# Fitting a helical minibinder to RsfS

A tryptophan sits on a strand of the ribosomal silencing factor RsfS, near a helical stretch rich in aromatic and other nonpolar side chains, with acidic residues around the edges. This surface, on the protein from a Hydrogenedentes bacterium, was the site for a minibinder of 67 residues. All structures here were modeled, so every effect on binding is a prediction rather than a measurement.

The target sequence: MLRIGTIAADYKAIDLRAYDVRDLTLIADSFVICSAASEPQFKAIANGIRDRMKKAGVRLLRSEGEPRGGWRVLDYGIVIVHIFREEARAFYDLDGLWGDAPAIDLGSSEKPER

The starting binder: SRKAEIRRLREEQEELLFELPEFGFEGELDQRLGALIREFNKVFKKDPERARELLEEIEEIIEELEQ

Modelled complex:
């Protein structure tokens, strides 16, 4: 989960959040949700996560979604990654659907600047 | 149980929205769908029967969009 968050941040994902959904669903332990400002960024985030997780030996169980809908799902079993175009994220409102789940700290985004 | 029903409603809503073939923010149908999604998120935990009705309305809109 922290690895996926790091990869998404490296690809400049916007509004990157993670939720502990273990008490709300049996589908996964956590959701990682993030946005892209453009179609190229949307594809880059999705491909970047897939490529780097594959190199790390983590099996992708399924990948779903169409570019026209602005919503891509990468299912790694215990973690499910939701990647959105910004306007799609507001429309589908998964943050509202799952937002009562505890937030997961994705590491040291608050590290002191240089 | 009530807890299990709320879990099913949450999962069913996400699956239903994922079936949307395309979305846009033009037209009355798109605005209606957005309003239904927001209402579902406000009520599904406290009024599961109403949430079921909202799922049905959302499904009808998706079927119209697929035609």
């Amino acid at each position: 989960m922290l690895r996926i968050g790091t990869i998404a941040a490296d690809y400049k994902a916007i509004d990157l959040r993670a939720y502990d959904v273990r008490d709300l669903t049996l589908i996964a332990d956590s959701f990682v949700i993030c946005s892209a400002a453009s179609e190229p960024q949307f594809k880059a985030i999705a491909n970047g996560i897939r490529d780097r997780m594959k190199k790390a030996g983590v099996r992708l169980l399924r990948s779903e979604g169409e570019p026209r809908g602005g919503w891509r799902v990468l299912d790694y079993g215990i973690v499910i990654v939701h990647i959105f175009r910004e306007e799609a994220r507001a429309f589908y409102d998964l943050d509202g659907l799952w937002g009562d789940a505890p937030a997961i700290d994705l590491g040291s985004s608050e590290k002191p600047e240089r | 149980s009530r807890k299990a029903e709320i879990r099913r409603l949450r999962e069913e809503q996400e699956e239903l929205l994922f079936e949307l073939p395309e979305f846009g923010f033009e037209g009355e149908l798109d605005q209606r769908l957005g309003a239904l999604i927001r209402e579902f998120n406000k009520v599904f935990k406290k009024d599961p029967e109403r949430a079921r009705e909202l799922l049905e309305e959302i499904e009808e809109i998706i079927e119209e969009l697929e035609q």

That tryptophan was the target's Trp71. The binder's first helix ran past it and reached target Tyr92, Leu97 and Trp98, while the second helix lay along target Phe91, Asp93, Leu97 and Asp100. Every change was in the binder, and each variant was built on the best design so far.

## The first helix and the surface around Trp98

The first variant combined E11K and E14F. Binder Glu11 had hydrogen-bonded to target Thr25 and touched Ile27, while binder Glu14 had rested against target Trp71 and hydrogen-bonded to Trp98. The pair scored above the start and was carried forward. Lys11 found no lasting partner, but Phe14 settled among target Ile27, Phe31, His82, Leu94, Leu97 and Trp98. That largely nonpolar pocket probably suited a ring better than a carboxylate, although neither change was tested alone.

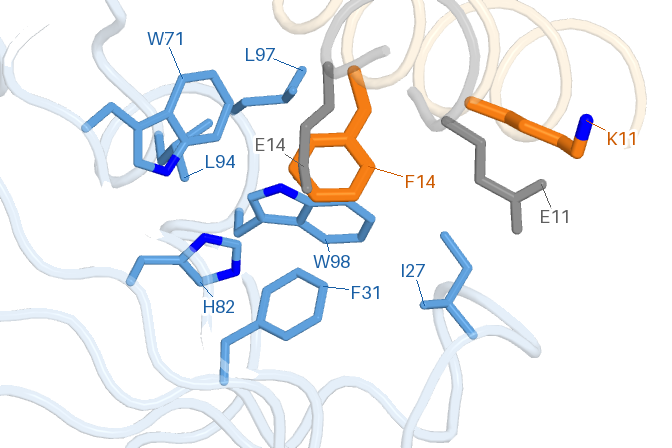
E14F and E11K with target Ile27, Phe31, Trp71, His82, Leu94, Leu97 and Trp98, showing old side chains in gray, new ones in orange and target residues in blue. Dashes in these pictures mark polar contacts in a single prediction; only those that persist from model to model count as bonds in the text.

Next came R10W and N41R, one on each helix. Binder Arg10 had lain against target Leu24, Leu97 and Trp98, hydrogen-bonded to the Leu97 backbone and formed a salt bridge with Asp100. Binder Asn41 had hydrogen-bonded to both the backbone and side chain of target Asp93. This variant scored far below the best design so far, and it could not be placed reliably on the target. Disruption of those polar links is a plausible cause.

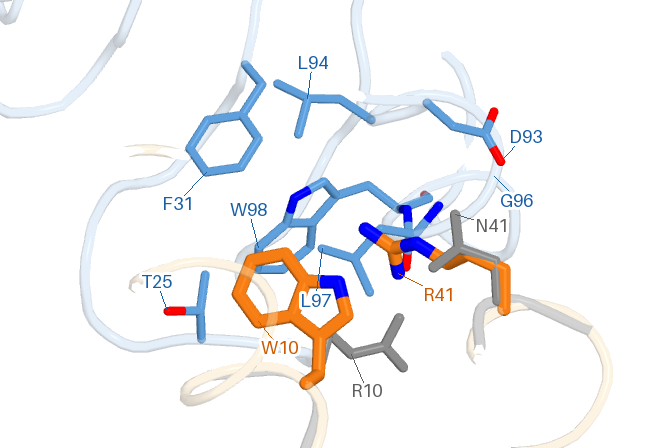
R10W and N41R, laid onto the earlier design's pose, near target Asp93, Gly96, Leu97 and Trp98.

## The aromatic patch at Phe91 and Tyr92

L20A, L33M and F44L altered three nonpolar contacts. On the first helix, Leu20 had touched target Phe91 and Tyr92; on the second, Leu33 had touched target Phe91, and Phe44 target Leu97. Together they scored far below the best design so far. Met33 still reached Phe91, but Ala20 lost steady contact and Leu44 only grazed Leu97. The smaller side chains probably left the target's greasy surface less well covered.

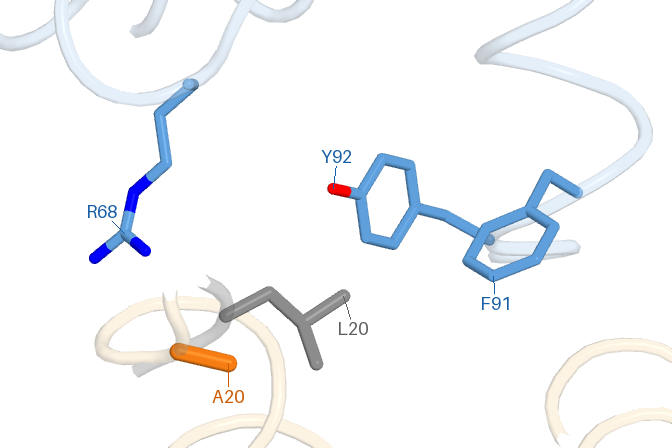
L20A beside target Arg68, Phe91 and Tyr92.

Another variant paired L17V with R38H. Binder Leu17 had leaned on target Trp71 and Tyr92, whereas Arg38, on the second helix, had only brushed target Ala90 and Asp93. It scored below the best design so far. Yet Val17 kept both aromatic partners, and His38 gained hydrogen bonds to the backbone of target Ala90 and Phe91. The contacts did not explain the drop, though valine's poorer fit to a helix may have contributed.

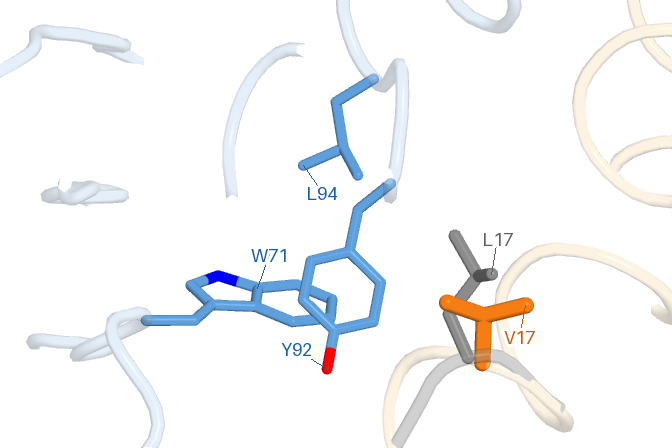
L17V with target Trp71, Tyr92 and Leu94.

## The Trp71 strand and the binder's loop

Then came K11L, F18K and F25I. Binder Lys11 had lacked a steady partner, and Phe18 had covered target Trp71 and Val73. Phe25, in the loop between the binder's helices, had met target Glu87, Ala88, Phe91 and Tyr92. The combination scored above the best design so far and replaced it. Leu11 now touched target Ile27, and Lys18 stayed against Trp71 while forming a salt bridge with target Glu64. Ile25 merely skimmed target Arg85. Lysine can lay its carbon chain on a ring and offer its charge to a nearby acid, so the gains on the helix may have outweighed the loop's lost packing.

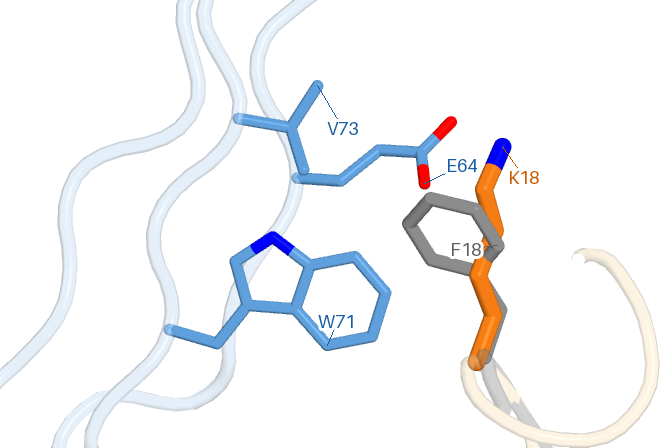
F18K alongside target Glu64, Trp71 and Val73.

F23Q and I25W changed the end of the first helix and the loop. By this stage binder Phe23 had no persistent target contact, and Ile25 had only its glancing one with target Arg85. The variant scored far below the best design so far, with no trustworthy bound arrangement. The old contacts offered little explanation; perhaps these residues helped shape the binder's own turn.

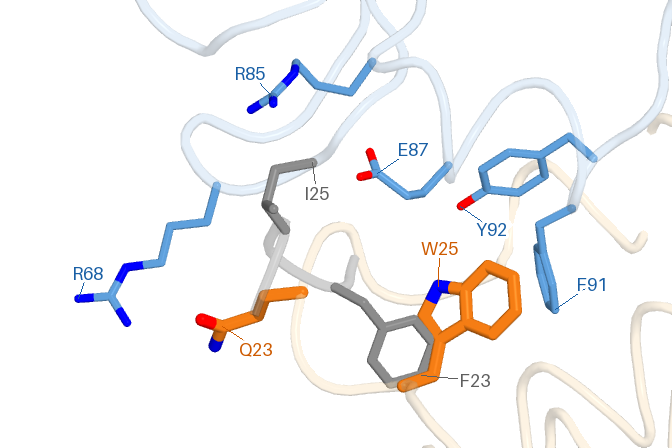
I25W and F23Q, laid onto the earlier design's pose, with target Arg68, Arg85, Glu87, Phe91 and Tyr92.

P21A and P48I replaced two binder prolines. Pro21, in the first helix, had scarcely reached target Tyr92, and Pro48, in a loop, had no regular target partner. Scoring above the best design so far, this variant took its place. Ala21 nestled against target Trp71 and Tyr92, binder Ile25 picked up target Phe91, and Ile48 remained uninvolved. Alanine may have allowed a more regular helix and a closer approach to the rings, though an effect of Ile48 could not be excluded.

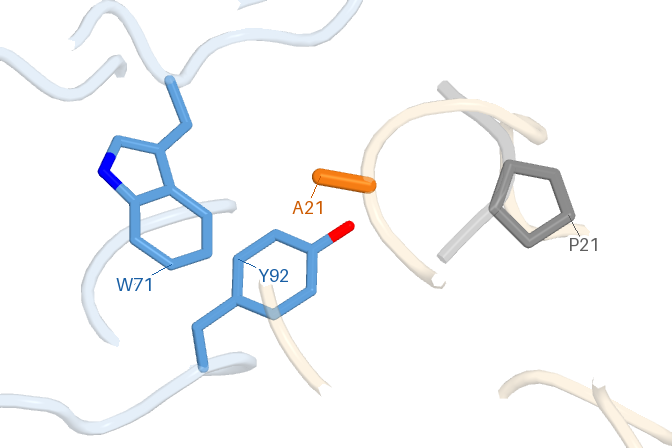
P21A with target Trp71 and Tyr92, the old binder laid onto the new pose.

## The acids at Glu64 and Asp93

K18F and N41H followed. Binder Lys18 had bridged to target Glu64 while touching Trp71, and binder Asn41 had bonded to target Asp93 while touching Gly96 and Leu97. The result scored below the best design so far. His41 preserved the hydrogen bonds, and Phe18 lay on target Trp71 and Val73, but the salt bridge was gone. That loss may have mattered, as may the lost contact between binder Phe40 and target Leu97.

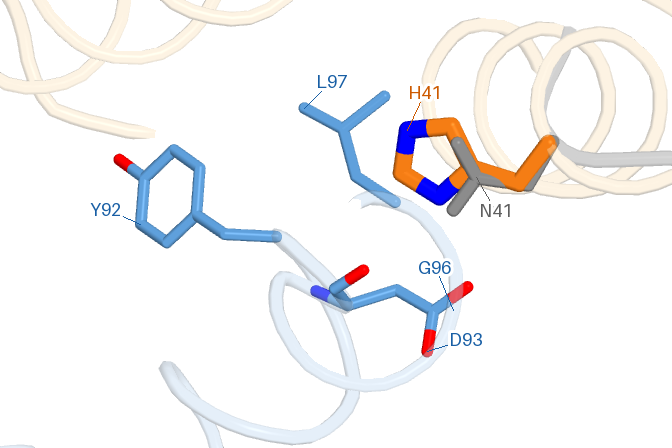
N41H among target Tyr92, Asp93, Gly96 and Leu97.

What about L11V with K18P? Binder Leu11 had rested on target Ile27, and Lys18 had engaged target Glu64 and Trp71. This pair scored below the best design so far. Val11 still met Ile27 and Pro18 still met Trp71, but the salt bridge vanished, and binder Phe14 and Ala21 both lost contact with Trp71. Proline lacks the backbone hydrogen a helix uses for bonding, so it may have distorted this stretch.

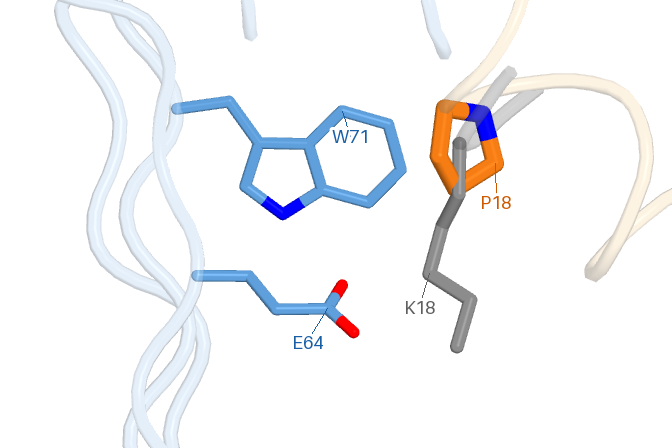
K18P next to target Glu64 and Trp71.

A21Q and N41F enlarged a side chain on each helix. Binder Ala21 had fitted against target Trp71 and Tyr92, and Asn41 had held target Asp93. The variant scored far below the best design so far, and its position on the target was uncertain. Glutamine may have crowded the rings, while a phenylalanine side chain could not supply asparagine's hydrogen bonds.

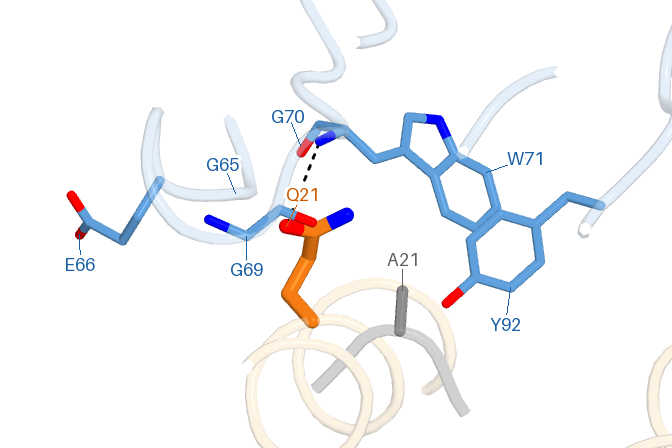
A21Q near target Glu66, Trp71 and Tyr92.

## Across the site, from Asp100 to Trp71

R10L came with I37K. Binder Arg10 had joined nonpolar packing to its bonds with the target's Leu97 backbone and Asp100, and Ile37, on the second helix, had sat against target Phe91. These changes scored far below the best design so far, and no dependable complex emerged. Leucine could not reproduce arginine's polar bonds, and lysine brought charge to a nonpolar contact; either could have been responsible.

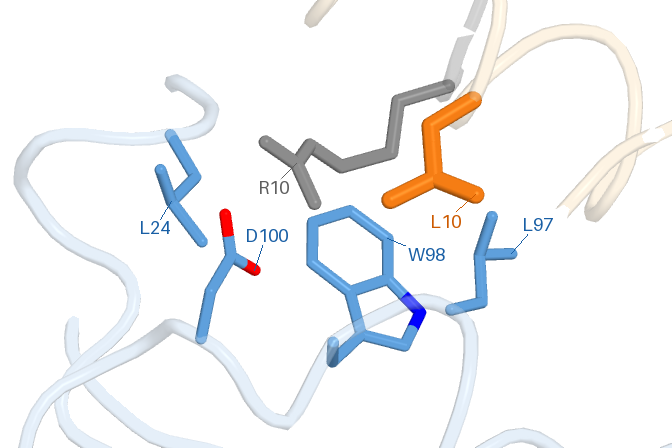
R10L, laid onto the earlier design's pose, with target Leu24, Leu97, Trp98 and Asp100.

R10M and I37R replaced the same two binder residues, the partners of target Asp100 and Phe91. This variant also scored far below the best design so far and lacked a reliable placement. Longer side chains apparently offered no rescue, but because the positions again changed together, their roles stayed entangled.

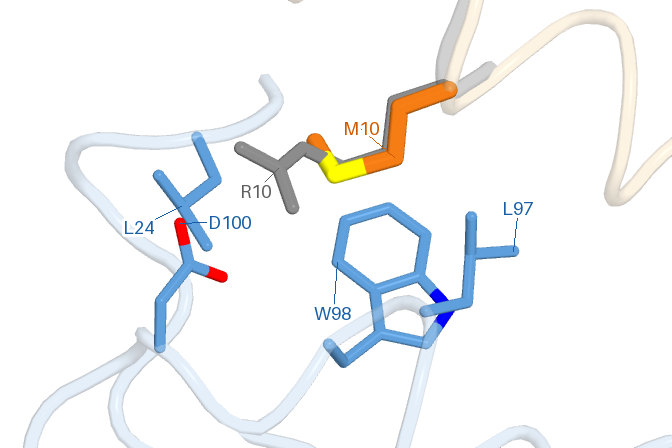
R10M, laid onto the earlier design's pose, with target Leu24, Leu97, Trp98 and Asp100.

The next variant carried L17I, K18L and I25L. Binder Leu17 had touched target Trp71 and Tyr92, Lys18 had paired with target Glu64, and Ile25 had touched target Phe91. It scored below the best design so far. Ile17 kept both rings and Leu18 kept Trp71, but Leu25 only brushed target Arg68. Glu64 lost its positive partner and now had binder Glu22 close by, suggesting that repulsion had replaced attraction.

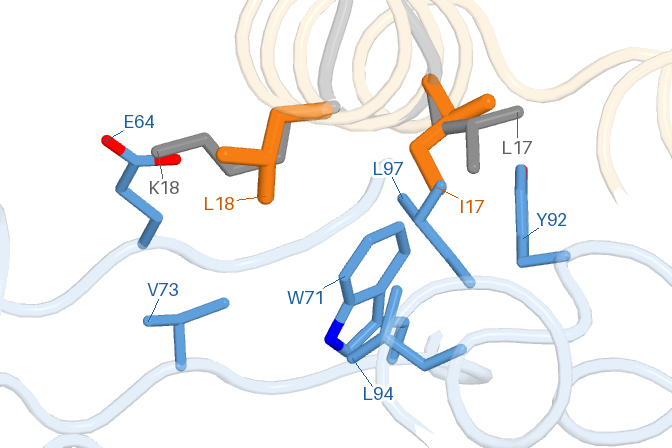
L17I and K18L with target Glu64, Trp71, Val73 and Tyr92.

## The second helix and its neighbors

G34A and K45R both lay on the second helix, where Gly34 had hardly touched target Phe91 and Lys45 had formed a salt bridge with target Asp100. The variant scored about level with the best design so far and was not kept. Ala34 made fuller contact with Phe91, while Arg45 retained the bridge and added hydrogen bonds to the backbone of target Gly96 and Leu97. The extra contacts brought no clear predicted benefit, for reasons the structure did not reveal.

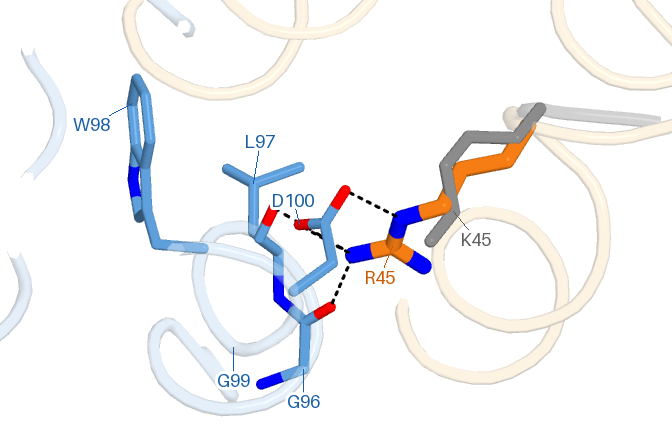
K45R beside target Gly96, Leu97, Trp98, Gly99 and Asp100.

A21T and L33Y altered binder Ala21, which had touched target Trp71 and Tyr92, and binder Leu33, which had touched target Phe91. The pair scored far below the best design so far. Thr21 kept Trp71 but lost Tyr92, and Tyr33 remained on Phe91. So modest a shift in contacts hardly accounted for the drop; added bulk or threonine's weaker helix preference may have played a part.

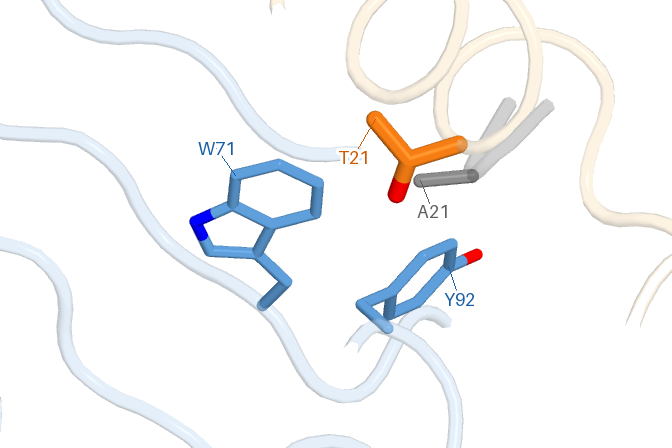
A21T against target Trp71 and Tyr92.

D30P and L33A changed two residues early in the second helix, both of which had rested on target Phe91. This variant scored above the best design so far, and both changes were kept. Pro30 only grazed Phe91 and Ala33 had no steady target contact, while binder Ile25 gained target Glu87. The contacts did not readily explain the gain. Proline is often tolerated near the start of a helix, and together with the smaller alanine it may have let the loop settle differently.

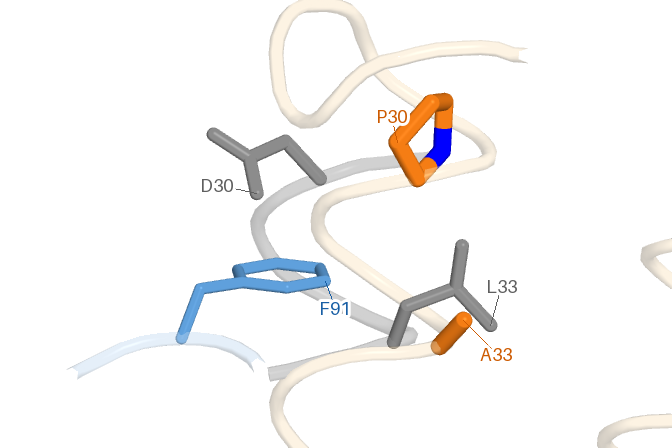
D30P and L33A with target Phe91.

## The whole interface

That last variant was the best overall, scoring far above the start with a confidently predicted interface. Relative to the starting binder, it carried E11L, E14F, F18K, P21A, F25I, D30P, L33A and P48I.

Its sequence: SRKAEIRRLRLEQFELLKELAEFGIEGELPQRAGALIREFNKVFKKDIERARELLEEIEEIIEELEQ

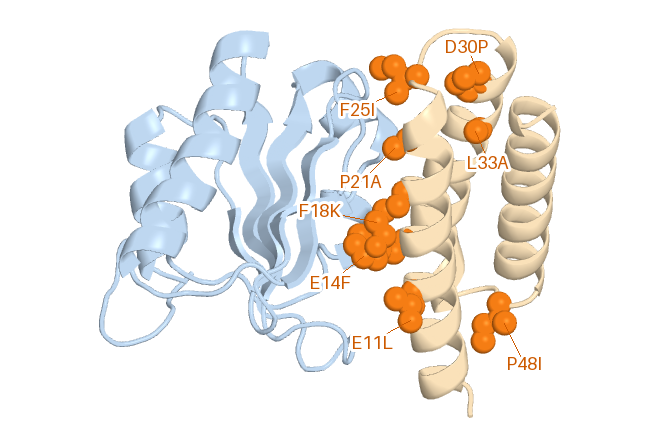
The whole final complex, with the target in pale blue, the binder in pale orange and side chains that differ from the start as orange spheres.

So what did this target want? Changes always came in groups, so the preference at any one position remains an inference. On the binder's first helix, the predictions favored a nonpolar face: Leu11 on target Ile27, an aromatic Phe14 in the pocket around target Phe31 and Trp98, Leu17 and a small Ala21 against target Trp71 and Tyr92, and Leu20 on Tyr92. Binder Ile25 and Ile37 covered target Phe91, while binder Phe40 and Phe44 covered target Leu97.

Around that core, the predictions favored polar partners for the target's acids: binder Arg10 and a positive residue at 45 for Asp100, binder Lys18 for Glu64, and binder Asn41 for Asp93. They disfavored variants that replaced Arg10, Lys18 or Asn41, put charge at binder position 37, or shrank the side chains at 20 and 44. The same went for variants with valine or isoleucine at 17, glutamine at 23 with tryptophan at 25, or methionine or tyrosine at 33. At position 21, right against the target's tryptophan, they favored nothing larger than alanine.